The target is the Sporulation initiation factor Spo0A C-terminal domain-containing protein from an unclassified Anaerotruncus; the sequence may cover only one domain of it.

Target sequence: MTTVESQIYEFLRKGGKEFKALSCAIMVMERLLFEEKKSIYDIQVTKDIYPEVVKLMGGGPASVTRNIARAARKCWKSQEAQIREKVIGEPCEDMHAPRDLILYLAVYAHFGIPYYEAIRKFPGDFG

Starting binder, a 73-residue minibinder: EPSFFALLSLFMDVFSAVKLEGMSEDEAIKYYIKKTAKSKDPRKRAVVEESDEEDLEEELRFLLGEFDDDDDE

Modelled complex:
Amino acid sequence: MTTVESQIYEFLRKGGKEFKALSCAIMVMERLLFEEKKSIYDIQVTKDIYPEVVKLMGGGPASVTRNIARAARKCWKSQEAQIREKVIGEPCEDMHAPRDLILYLAVYAHFGIPYYEAIRKFPGDFG
Amino acid sequence: EPSFFALLSLFMDVFSAVKLEGMSEDEAIKYYIKKTAKSKDPRKRAVVEESDEEDLEEELRFLLGEFDDDDDE
């Protein structure tokens, strides 16, 4: 109940549309990385992710982009210490873009371990 | 112990089937629970194996309603 995973799940269940859009974006990223095997460097959220979120949830690209950016900032601000420790696994600079949070959470969702531990333990799974 | 994100992965399969492929909710839920139980990924199998199927179906229906019923703008 007190893990970052549980807290993010509660955002999904009880959050508004912006957190649901973020949740969809995280899982789309996870599938691009680990089912389609795309390189991290080849994924552009506006081309590869947000159109899929629009297909699933409706609205338009501008609305989805704005909602995800707001949700990502709120998630980072409210959960920063736990995300740094349990999702990323190393000190990092403050996040500048929603893409970073989507990436870190997608990798965490796939492996269940911090991002930097995952890339060290399973380097062949990252393009 | 099942990962929350493995549950979310199952939900996304169900949600996509309902929204993009036109499956009924009941059909999509039952199909993807069975498929997930046979997944080669042990984390995904654990979602089904460590949950009461009735409770898992109820959770998936709740999530489908939340993503569909969020219309207040």

The structures here are computed models, and each verdict on binding comes from scoring the interfaces in those models, not from a measurement.

## Design 1: Phe4, Met12 and Gly65

The mutations were Phe4 to Gln, Met12 to His and Gly65 to Lys. The design scored far above the starting binder and became the best design so far. In the binder's first helix, Phe4 had lain against the target's Glu5, Tyr9 and Leu12. Gln4 gave up Leu12 but kept the other two, along with the hydrogen bond from its backbone to Glu5. Met12, also in that helix, had touched the target's Cys24 and Met27; His12 kept both and added a hydrogen bond to Arg31. Lys65, in the last helix, had no steady target contact, and neither had Gly65. The new polar contact at position 12 may have helped, but the three changes were not separated.

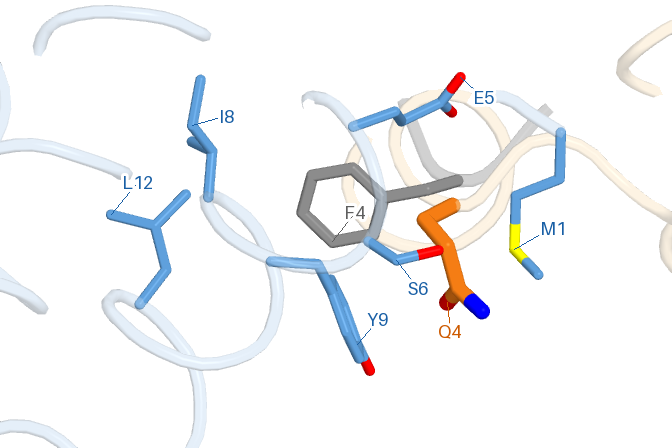
Binder Phe4 to Gln (old side chain gray, new one orange) beside the target's Met1, Glu5, Ser6, Ile8, Tyr9 and Leu12 (blue). These views use one predicted model apiece and draw its polar contacts as dashes; the discussion ignores those that don't recur across predictions.

## Design 2: Phe5, Lys19 and Asp41

The mutations were Phe5 to Arg, Lys19 to Ile and Asp41 to Leu. The model rated this design far less likely to bind, so all three were dropped. Phe5, in the first helix, had been nestled among the target's Glu5, Ile8, Tyr108 and Ala109. Lys19, further along the helix, had rested on Leu56, and Asp41, in a loop, had made only slight contact with His110. The mutated complex could not be placed reliably, so its new contacts are unknown. A likely problem is Arg5: Glu5 could welcome its charge, but the greasy neighbors Ile8 and Ala109 would not.

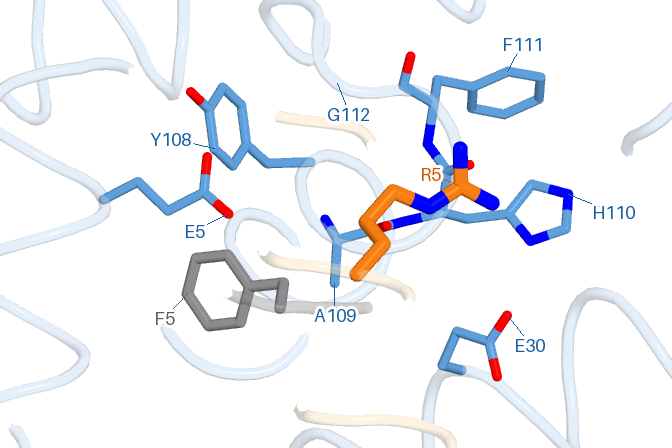
Binder Phe5 to Arg, laid onto the earlier design's pose, near the target's Glu5, Glu30, Tyr108, Ala109, His110, Phe111 and Gly112.

## Design 3: Phe5, Leu7 and Leu63

The mutations were Phe5 to Leu, Leu7 to Gln and Leu63 to Arg. Computed binding went down by a large margin, and none was kept. Leu5 held on to the target's Glu5, Tyr108 and Ala109 but lost Ile8. Gln7 lost the contact Leu7 had made with Tyr9. In the last helix, Leu63 had covered the target's Arg13; Arg63 instead bonded to Tyr9 and sat close to Arg13. Nearby, the binder's Glu59 lost its salt bridge with Arg13, while Glu66 gained one. Two positive charges side by side probably cost something, though the smaller side chain at position 5 may have counted as well.

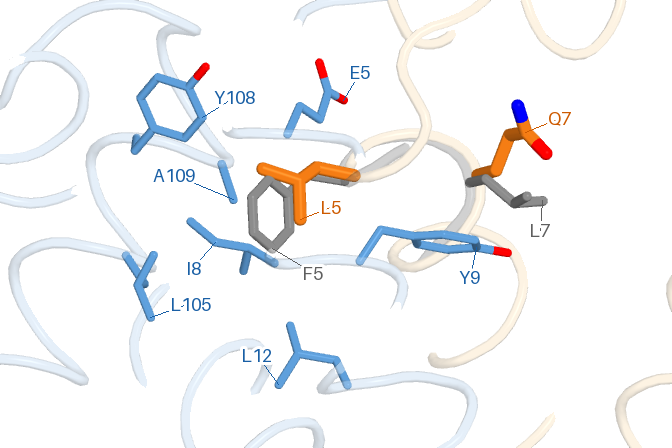
Binder Phe5 to Leu and Leu7 to Gln, with the target's Glu5, Ile8, Tyr9, Leu12, Leu105, Tyr108 and Ala109.

## Design 4: Lys19, Leu20 and Arg43

The mutations were Lys19 to Ser, Leu20 to Phe and Arg43 to Lys. The design scored far below the best design so far and was set aside. Lys19 had leaned on the target's Leu56, and Leu20 had lain against Lys55 and Leu56. Arg43, in the third helix, had used its side chain to hydrogen-bond to the backbone of Ala109 and His110 while touching Phe111. No trustworthy pose emerged for the mutated design, so the contacts cannot explain the drop. Phe20 may simply have been too bulky for the space Leu20 had filled.

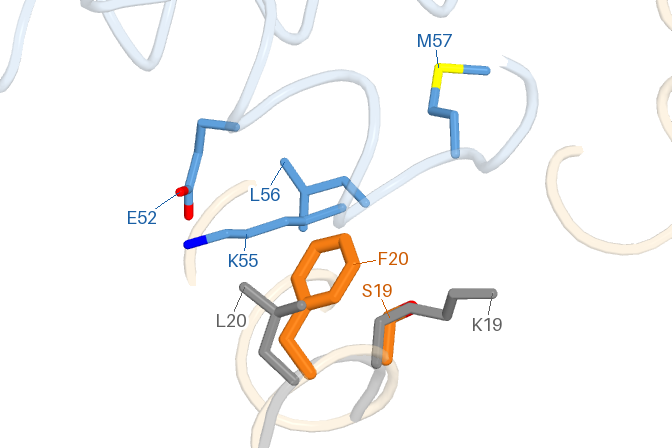
Binder Leu20 to Phe and Lys19 to Ser, laid onto the earlier design's pose, with the target's Glu52, Lys55, Leu56 and Met57.

## Design 5: Asp41, Ser51 and Phe62

The mutations were Asp41 to Met, Ser51 to Ile and Phe62 to Lys. This design scored above its predecessor and took over as the best design so far. Met41 settled against the target's His110, which Asp41 had hardly reached. Ile51, in a loop, had no steady target contact, like Ser51 before it. Phe62, in the last helix, had covered the target's Arg13, whereas Lys62 made only slight contact there. Around them, the binder's Phe5 gained Leu12 and Glu66 gained a salt bridge with Arg13, while Glu59 lost its hydrogen bond to Tyr9. The larger, less polar side chain at position 41 is a plausible contributor, but not a proven one.

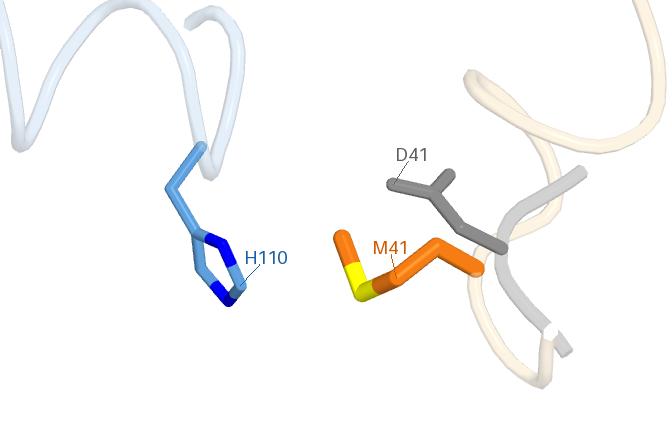
Binder Asp41 to Met beside the target's His110.

## Design 6: Phe5, Glu59 and Lys62

The mutations were Phe5 to Ala, Glu59 to Asp and Lys62 to Leu. They were predicted to destabilize the complex strongly, and the design was not carried forward. Phe5 had by now touched six target residues: Glu5, Ile8, Tyr9, Leu12, Tyr108 and Ala109. Glu59, in the last helix, had formed a salt bridge with Arg13, and Lys62 had only grazed that same arginine. The model gave no dependable placement for the new side chains. Ala5 is far too small to fill the space of a phenylalanine, which probably accounts for part of the loss.

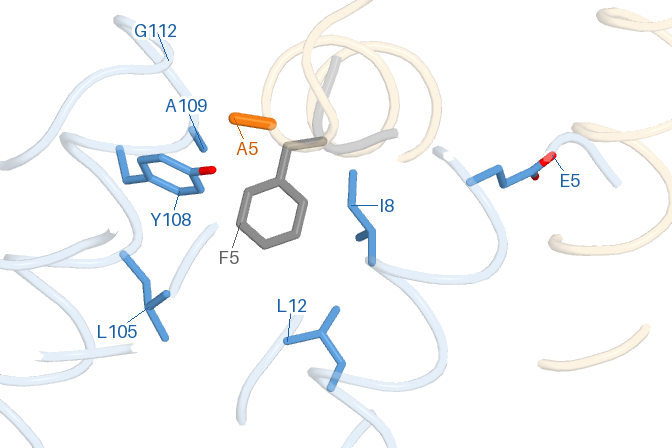
Binder Phe5 to Ala, with the target's Glu5, Ile8, Leu12, Leu105, Tyr108, Ala109 and Gly112.

## Design 7: Phe5, His12 and Asp70

The mutations were Phe5 to Tyr, His12 to Met and Asp70 to Glu. The result was a design far less likely to bind, by the model, and the previous residues were restored. Tyr5 kept its backbone hydrogen bond to the target's Glu5 and its contact with Ala109, but lost Ile8, Tyr9, Leu12 and Tyr108. Met12 still touched Cys24 and Met27, as His12 had. Asp70, near the binder's end, had hydrogen-bonded through its side chain to the backbone of Lys17; Glu70 had no steady contact. Tyrosine's extra polar hydroxyl may suit this largely hydrophobic site poorly, even though the ring remains.

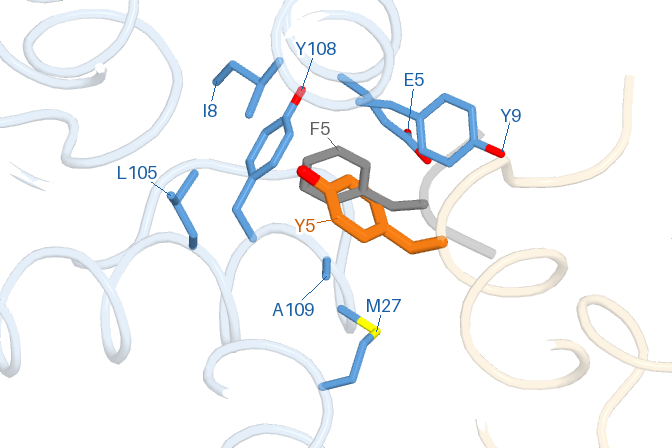
Binder Phe5 to Tyr, with the target's Glu5, Ile8, Tyr9, Met27, Leu105, Tyr108 and Ala109.

## Design 8: Gln4, Phe5 and Leu20

The mutations were Gln4 to Ile, Phe5 to Met and Leu20 to Arg. Scores fell far below those of the best design so far, which stayed in place. Gln4 had bonded to the target's Ser6 and touched Tyr9, Phe5 had held its broad set of contacts, and Leu20 had rested on Lys55 and Leu56. The new contacts could not be resolved with confidence. Arg20 would bring a positive charge toward the target's Lys55, a likely penalty, but the other two changes may have mattered as much.

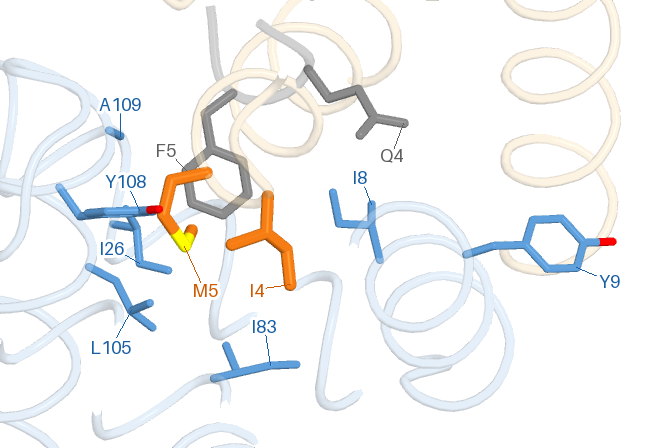
Binder Phe5 to Met and Gln4 to Ile, with the target's Ile8, Tyr9, Ile26, Ile83, Leu105, Tyr108 and Ala109.

## Design 9: His12, Arg43 and Phe67

The mutations were His12 to Leu, Arg43 to Gln and Phe67 to Trp. Computed binding dropped sharply, and the design was discarded. Leu12 kept the target's Met27 but exchanged Cys24 for Ser23. Gln43 bonded to the backbone of His110 instead of Ala109 and lost touch with Phe111 and Gly112. In the last helix, Trp67 stayed on Lys20 but moved from Ser23 to Cys24. A new salt bridge between the binder's Lys44 and the target's Glu30 did not rescue the score. Glutamine is shorter than arginine and uncharged, which may explain the thinner contact at position 43.

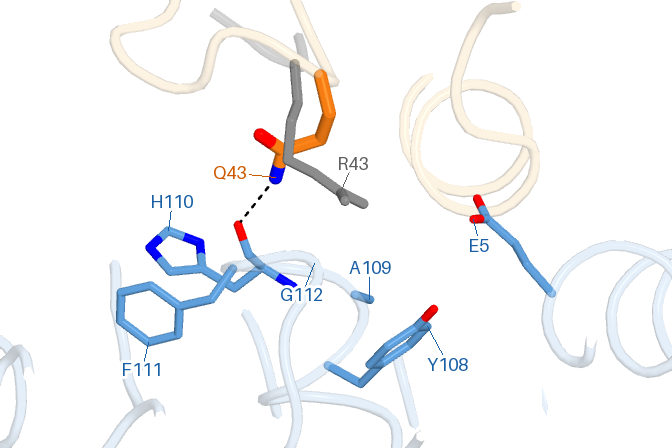
Binder Arg43 to Gln, with the target's Glu5, Tyr108, Ala109, His110, Phe111 and Gly112.

## Design 10: Ser9, Lys19 and Phe67

The mutations were Ser9 to Thr, Lys19 to Ala and Phe67 to His. By the model, this design was much less likely to bind, and it went no further. Ser9, in the first helix, had hydrogen-bonded to the target's Arg31 through both backbone and side chain. Lys19 had made a slight contact with Leu56, and Phe67 had covered Lys20 and Ser23. No reliable arrangement was found for the replacements. His67 is more polar than phenylalanine and may cover that patch less well, but the cause remains open.

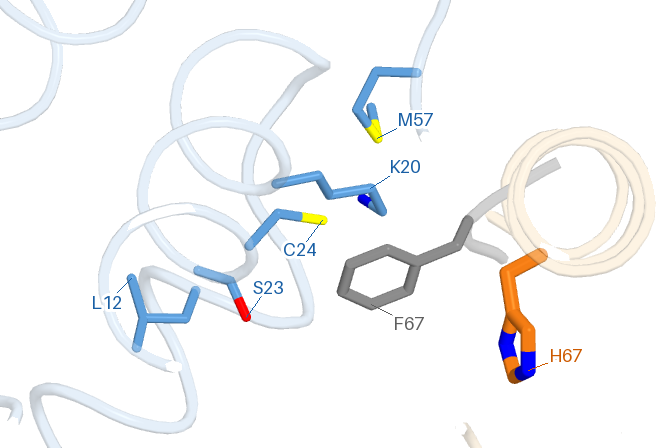
Binder Phe67 to His, laid onto the earlier design's pose, with the target's Leu12, Lys20, Ser23, Cys24 and Met57.

## Design 11: Gln4, Leu7 and Asp72

The mutations were Gln4 to Tyr, Leu7 to Met and Asp72 to Trp. The design scored below the best design so far, plainly though not drastically, and was not adopted. Trp72, near the binder's end, went from no steady contact to touching the target's Lys17, Ala21, Met57, Gly58, Gly59, Val64 and Asn67, with a hydrogen bond to the backbone of Met57. Tyr4 still touched Glu5, Ser6 and Tyr9 but lost the hydrogen bonds to Glu5 and Ser6. Met7 lost a slight contact with Tyr9. The lost hydrogen bonds may have outweighed the new surface covered by Trp72.

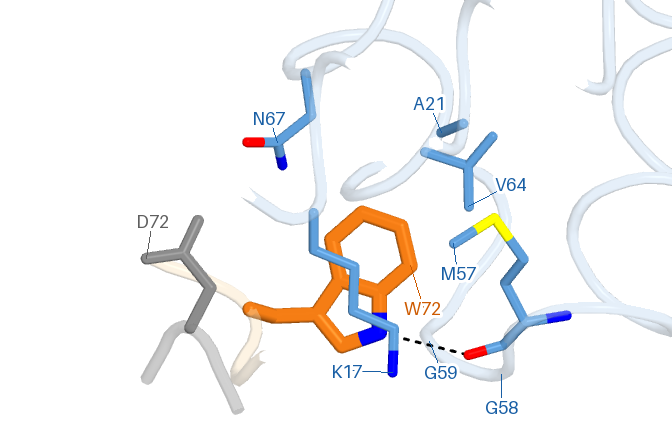
Binder Asp72 to Trp, with the target's Lys17, Ala21, Met57, Gly58, Gly59, Val64 and Asn67.

## Design 12: Leu20, Glu66 and Asp70

The mutations were Leu20 to Tyr, Glu66 to Asp and Asp70 to Glu. They were predicted to weaken the complex greatly, so the earlier residues stayed. Tyr20 kept the target's Lys55 and Leu56 and even added hydrogen bonds to their backbone. Glu66, in the last helix, had formed a salt bridge with Arg13; Asp66 lost it, leaving a hydrogen bond from its own backbone to Lys20. Glu70 moved from Lys17 to Lys20. Aspartate's shorter side chain may have failed to reach Arg13, a loss the gains at position 20 did not offset.

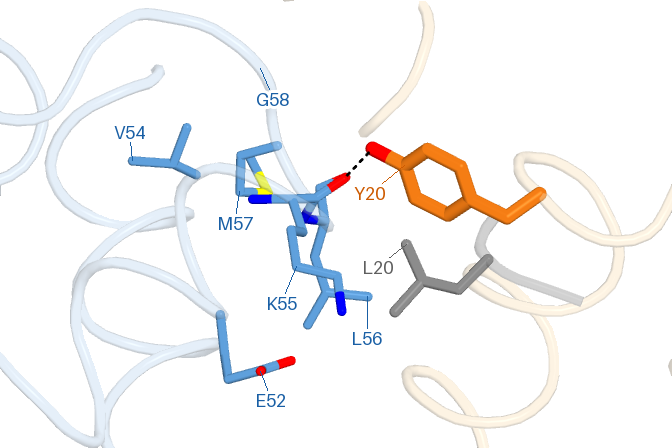
Binder Leu20 to Tyr, with the target's Glu52, Val54, Lys55, Leu56, Met57 and Gly58.

## Design 13: Ser16, Tyr31 and Lys44

The mutations were Ser16 to Thr, Tyr31 to Lys and Lys44 to Leu. Scores rose above those of the previous best, and all three were carried forward. Thr16, in the first helix, kept the same light contact with the target's Leu56 that Ser16 had made. Position 31 of the binder, in the second helix, had no steady target contact before or after. Lys44, in the third helix, had sat close to the target's Arg31; Leu44 made no steady contact. The binder's Phe67 also gained Cys24. Removing one of two neighboring positive charges is a reasonable explanation, though not an isolated one.

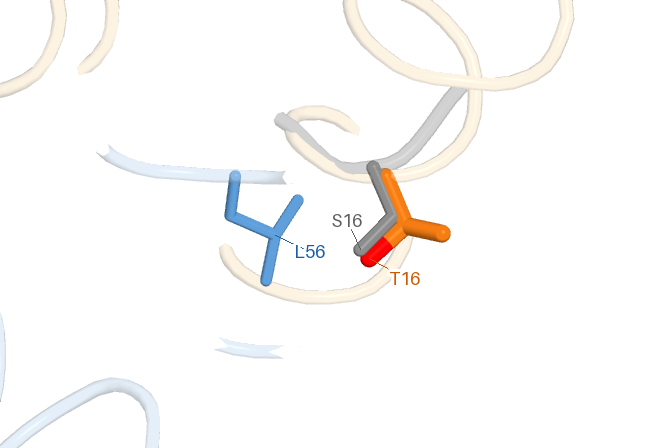
Binder Ser16 to Thr beside the target's Leu56.

## Design 14: Ser3, Glu59 and Leu63

The mutations were Ser3 to Thr, Glu59 to Trp and Leu63 to Asp. The outcome was a score far below the best design so far, and the mutations were rejected. Ser3, just before the first helix, had hydrogen-bonded to the target's Glu5. Glu59 had paired with Arg13, and Leu63 had lain against the same residue. The model offered no firm pose for the altered design. Trp59 cannot form a salt bridge with Arg13, and the negative charge of Asp63 evidently did not make up for whatever was lost.

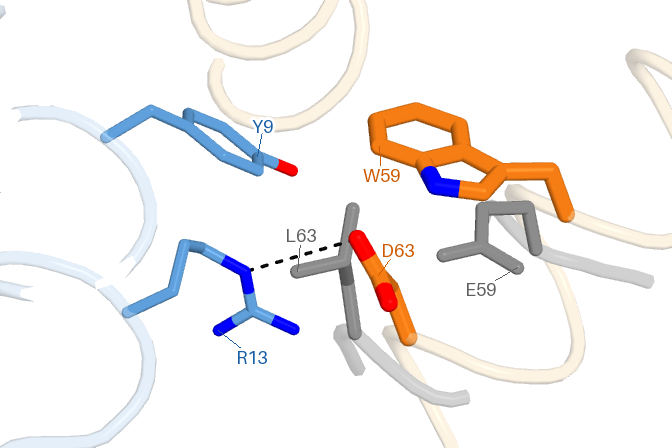
Binder Leu63 to Asp and Glu59 to Trp, with the target's Tyr9 and Arg13.

## Design 15: Asp13, Glu59 and Glu66

The mutations were Asp13 to Asn, Glu59 to Ala and Glu66 to Val. The model judged binding far less likely, and the charged residues were retained. Asp13, in the first helix, had formed a salt bridge with the target's Arg31, while Glu59 and Glu66 had both paired with Arg13. The new complex had no well-defined pose. All three replacements lack a negative charge, so none could restore those salt bridges; that is the likeliest reason for the fall, without showing which pair mattered most.

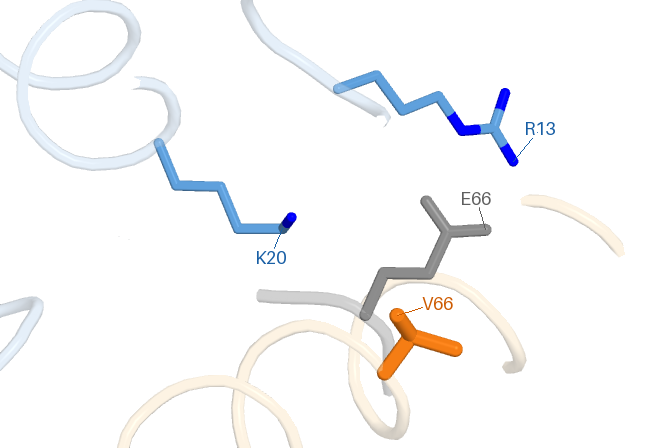
Binder Glu66 to Val, laid onto the earlier design's pose, with the target's Arg13 and Lys20.

## Design 16: Gln4, Leu20 and Leu63

The mutations were Gln4 to Glu, Leu20 to Val and Leu63 to Gln. Computed binding went far down, and the design was not kept. Gln4 had bonded to the target's Ser6, with its backbone bonded to Glu5; Leu20 had covered Lys55 and Leu56; Leu63 had lain on Arg13. The replacements could not be placed with confidence. Glu4 would set a negative charge near the target's Glu5, a probable source of repulsion, while Val20 offers less bulk than leucine.

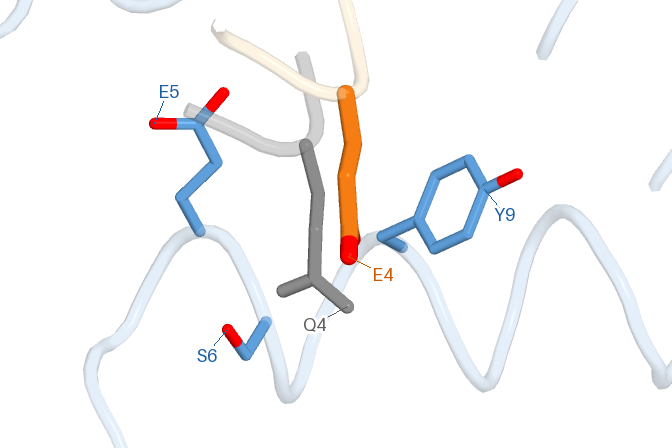
Binder Gln4 to Glu, with the target's Glu5, Ser6 and Tyr9.

## What this target wants from a binder

The best design overall was Design 13, which scored far above the starting binder.

Final binder: EPSQFALLSLFHDVFTAVKLEGMSEDEAIKKYIKKTAKSKMPRLRAVVEEIDEEDLEEELRKLLKEFDDDDDE

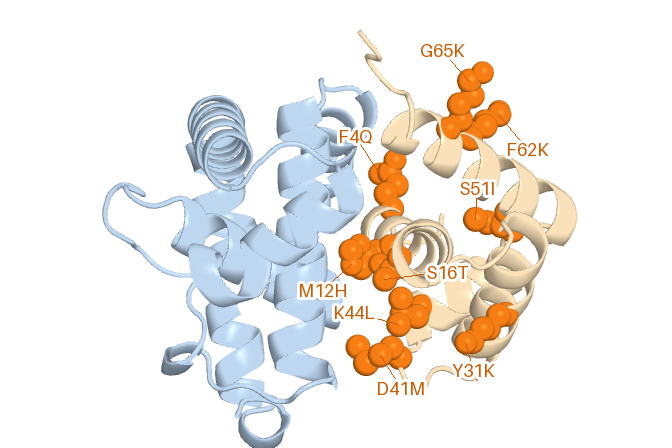
The whole final complex, target pale blue and binder pale orange, with the side chains that differ from the start shown as orange spheres.

The predictions favor phenylalanine at binder position 5, set among the target's Glu5, Ile8, Tyr9, Leu12, Tyr108 and Ala109. Arg, Leu, Ala, Tyr and Met there all came with large losses, though always alongside other mutations. Next to it, Gln4 is favored for its hydrogen bond to Ser6; Ile, Tyr and Glu all accompanied lower scores.

Leucine appears to suit position 20, against Lys55 and Leu56, since larger, smaller and charged replacements all came in designs that scored far lower. Leu63 and Phe67 likewise look worth keeping, over Arg13 and around Lys20, Ser23 and Cys24.

Toward the target's Arg13 and Arg31, the predictions favor negative charge: Glu59 and Glu66 for the first, Asp13 for the second. Shortening either glutamate to aspartate came with a large loss. Arg43 seems best left as arginine, where it reaches Glu5, the backbone of Ala109, and Phe111; His12 and Met41 arrived with gains, but their own shares are unknown.

Things to avoid, on this evidence, are positive charge beside Arg13, Arg31 or Lys55, negative charge beside Glu5, and polar or undersized side chains at position 5. Added contact alone is no guarantee, as Trp72 showed. Because mutations were made in threes, testing them singly would be the surest way to sharpen these lessons.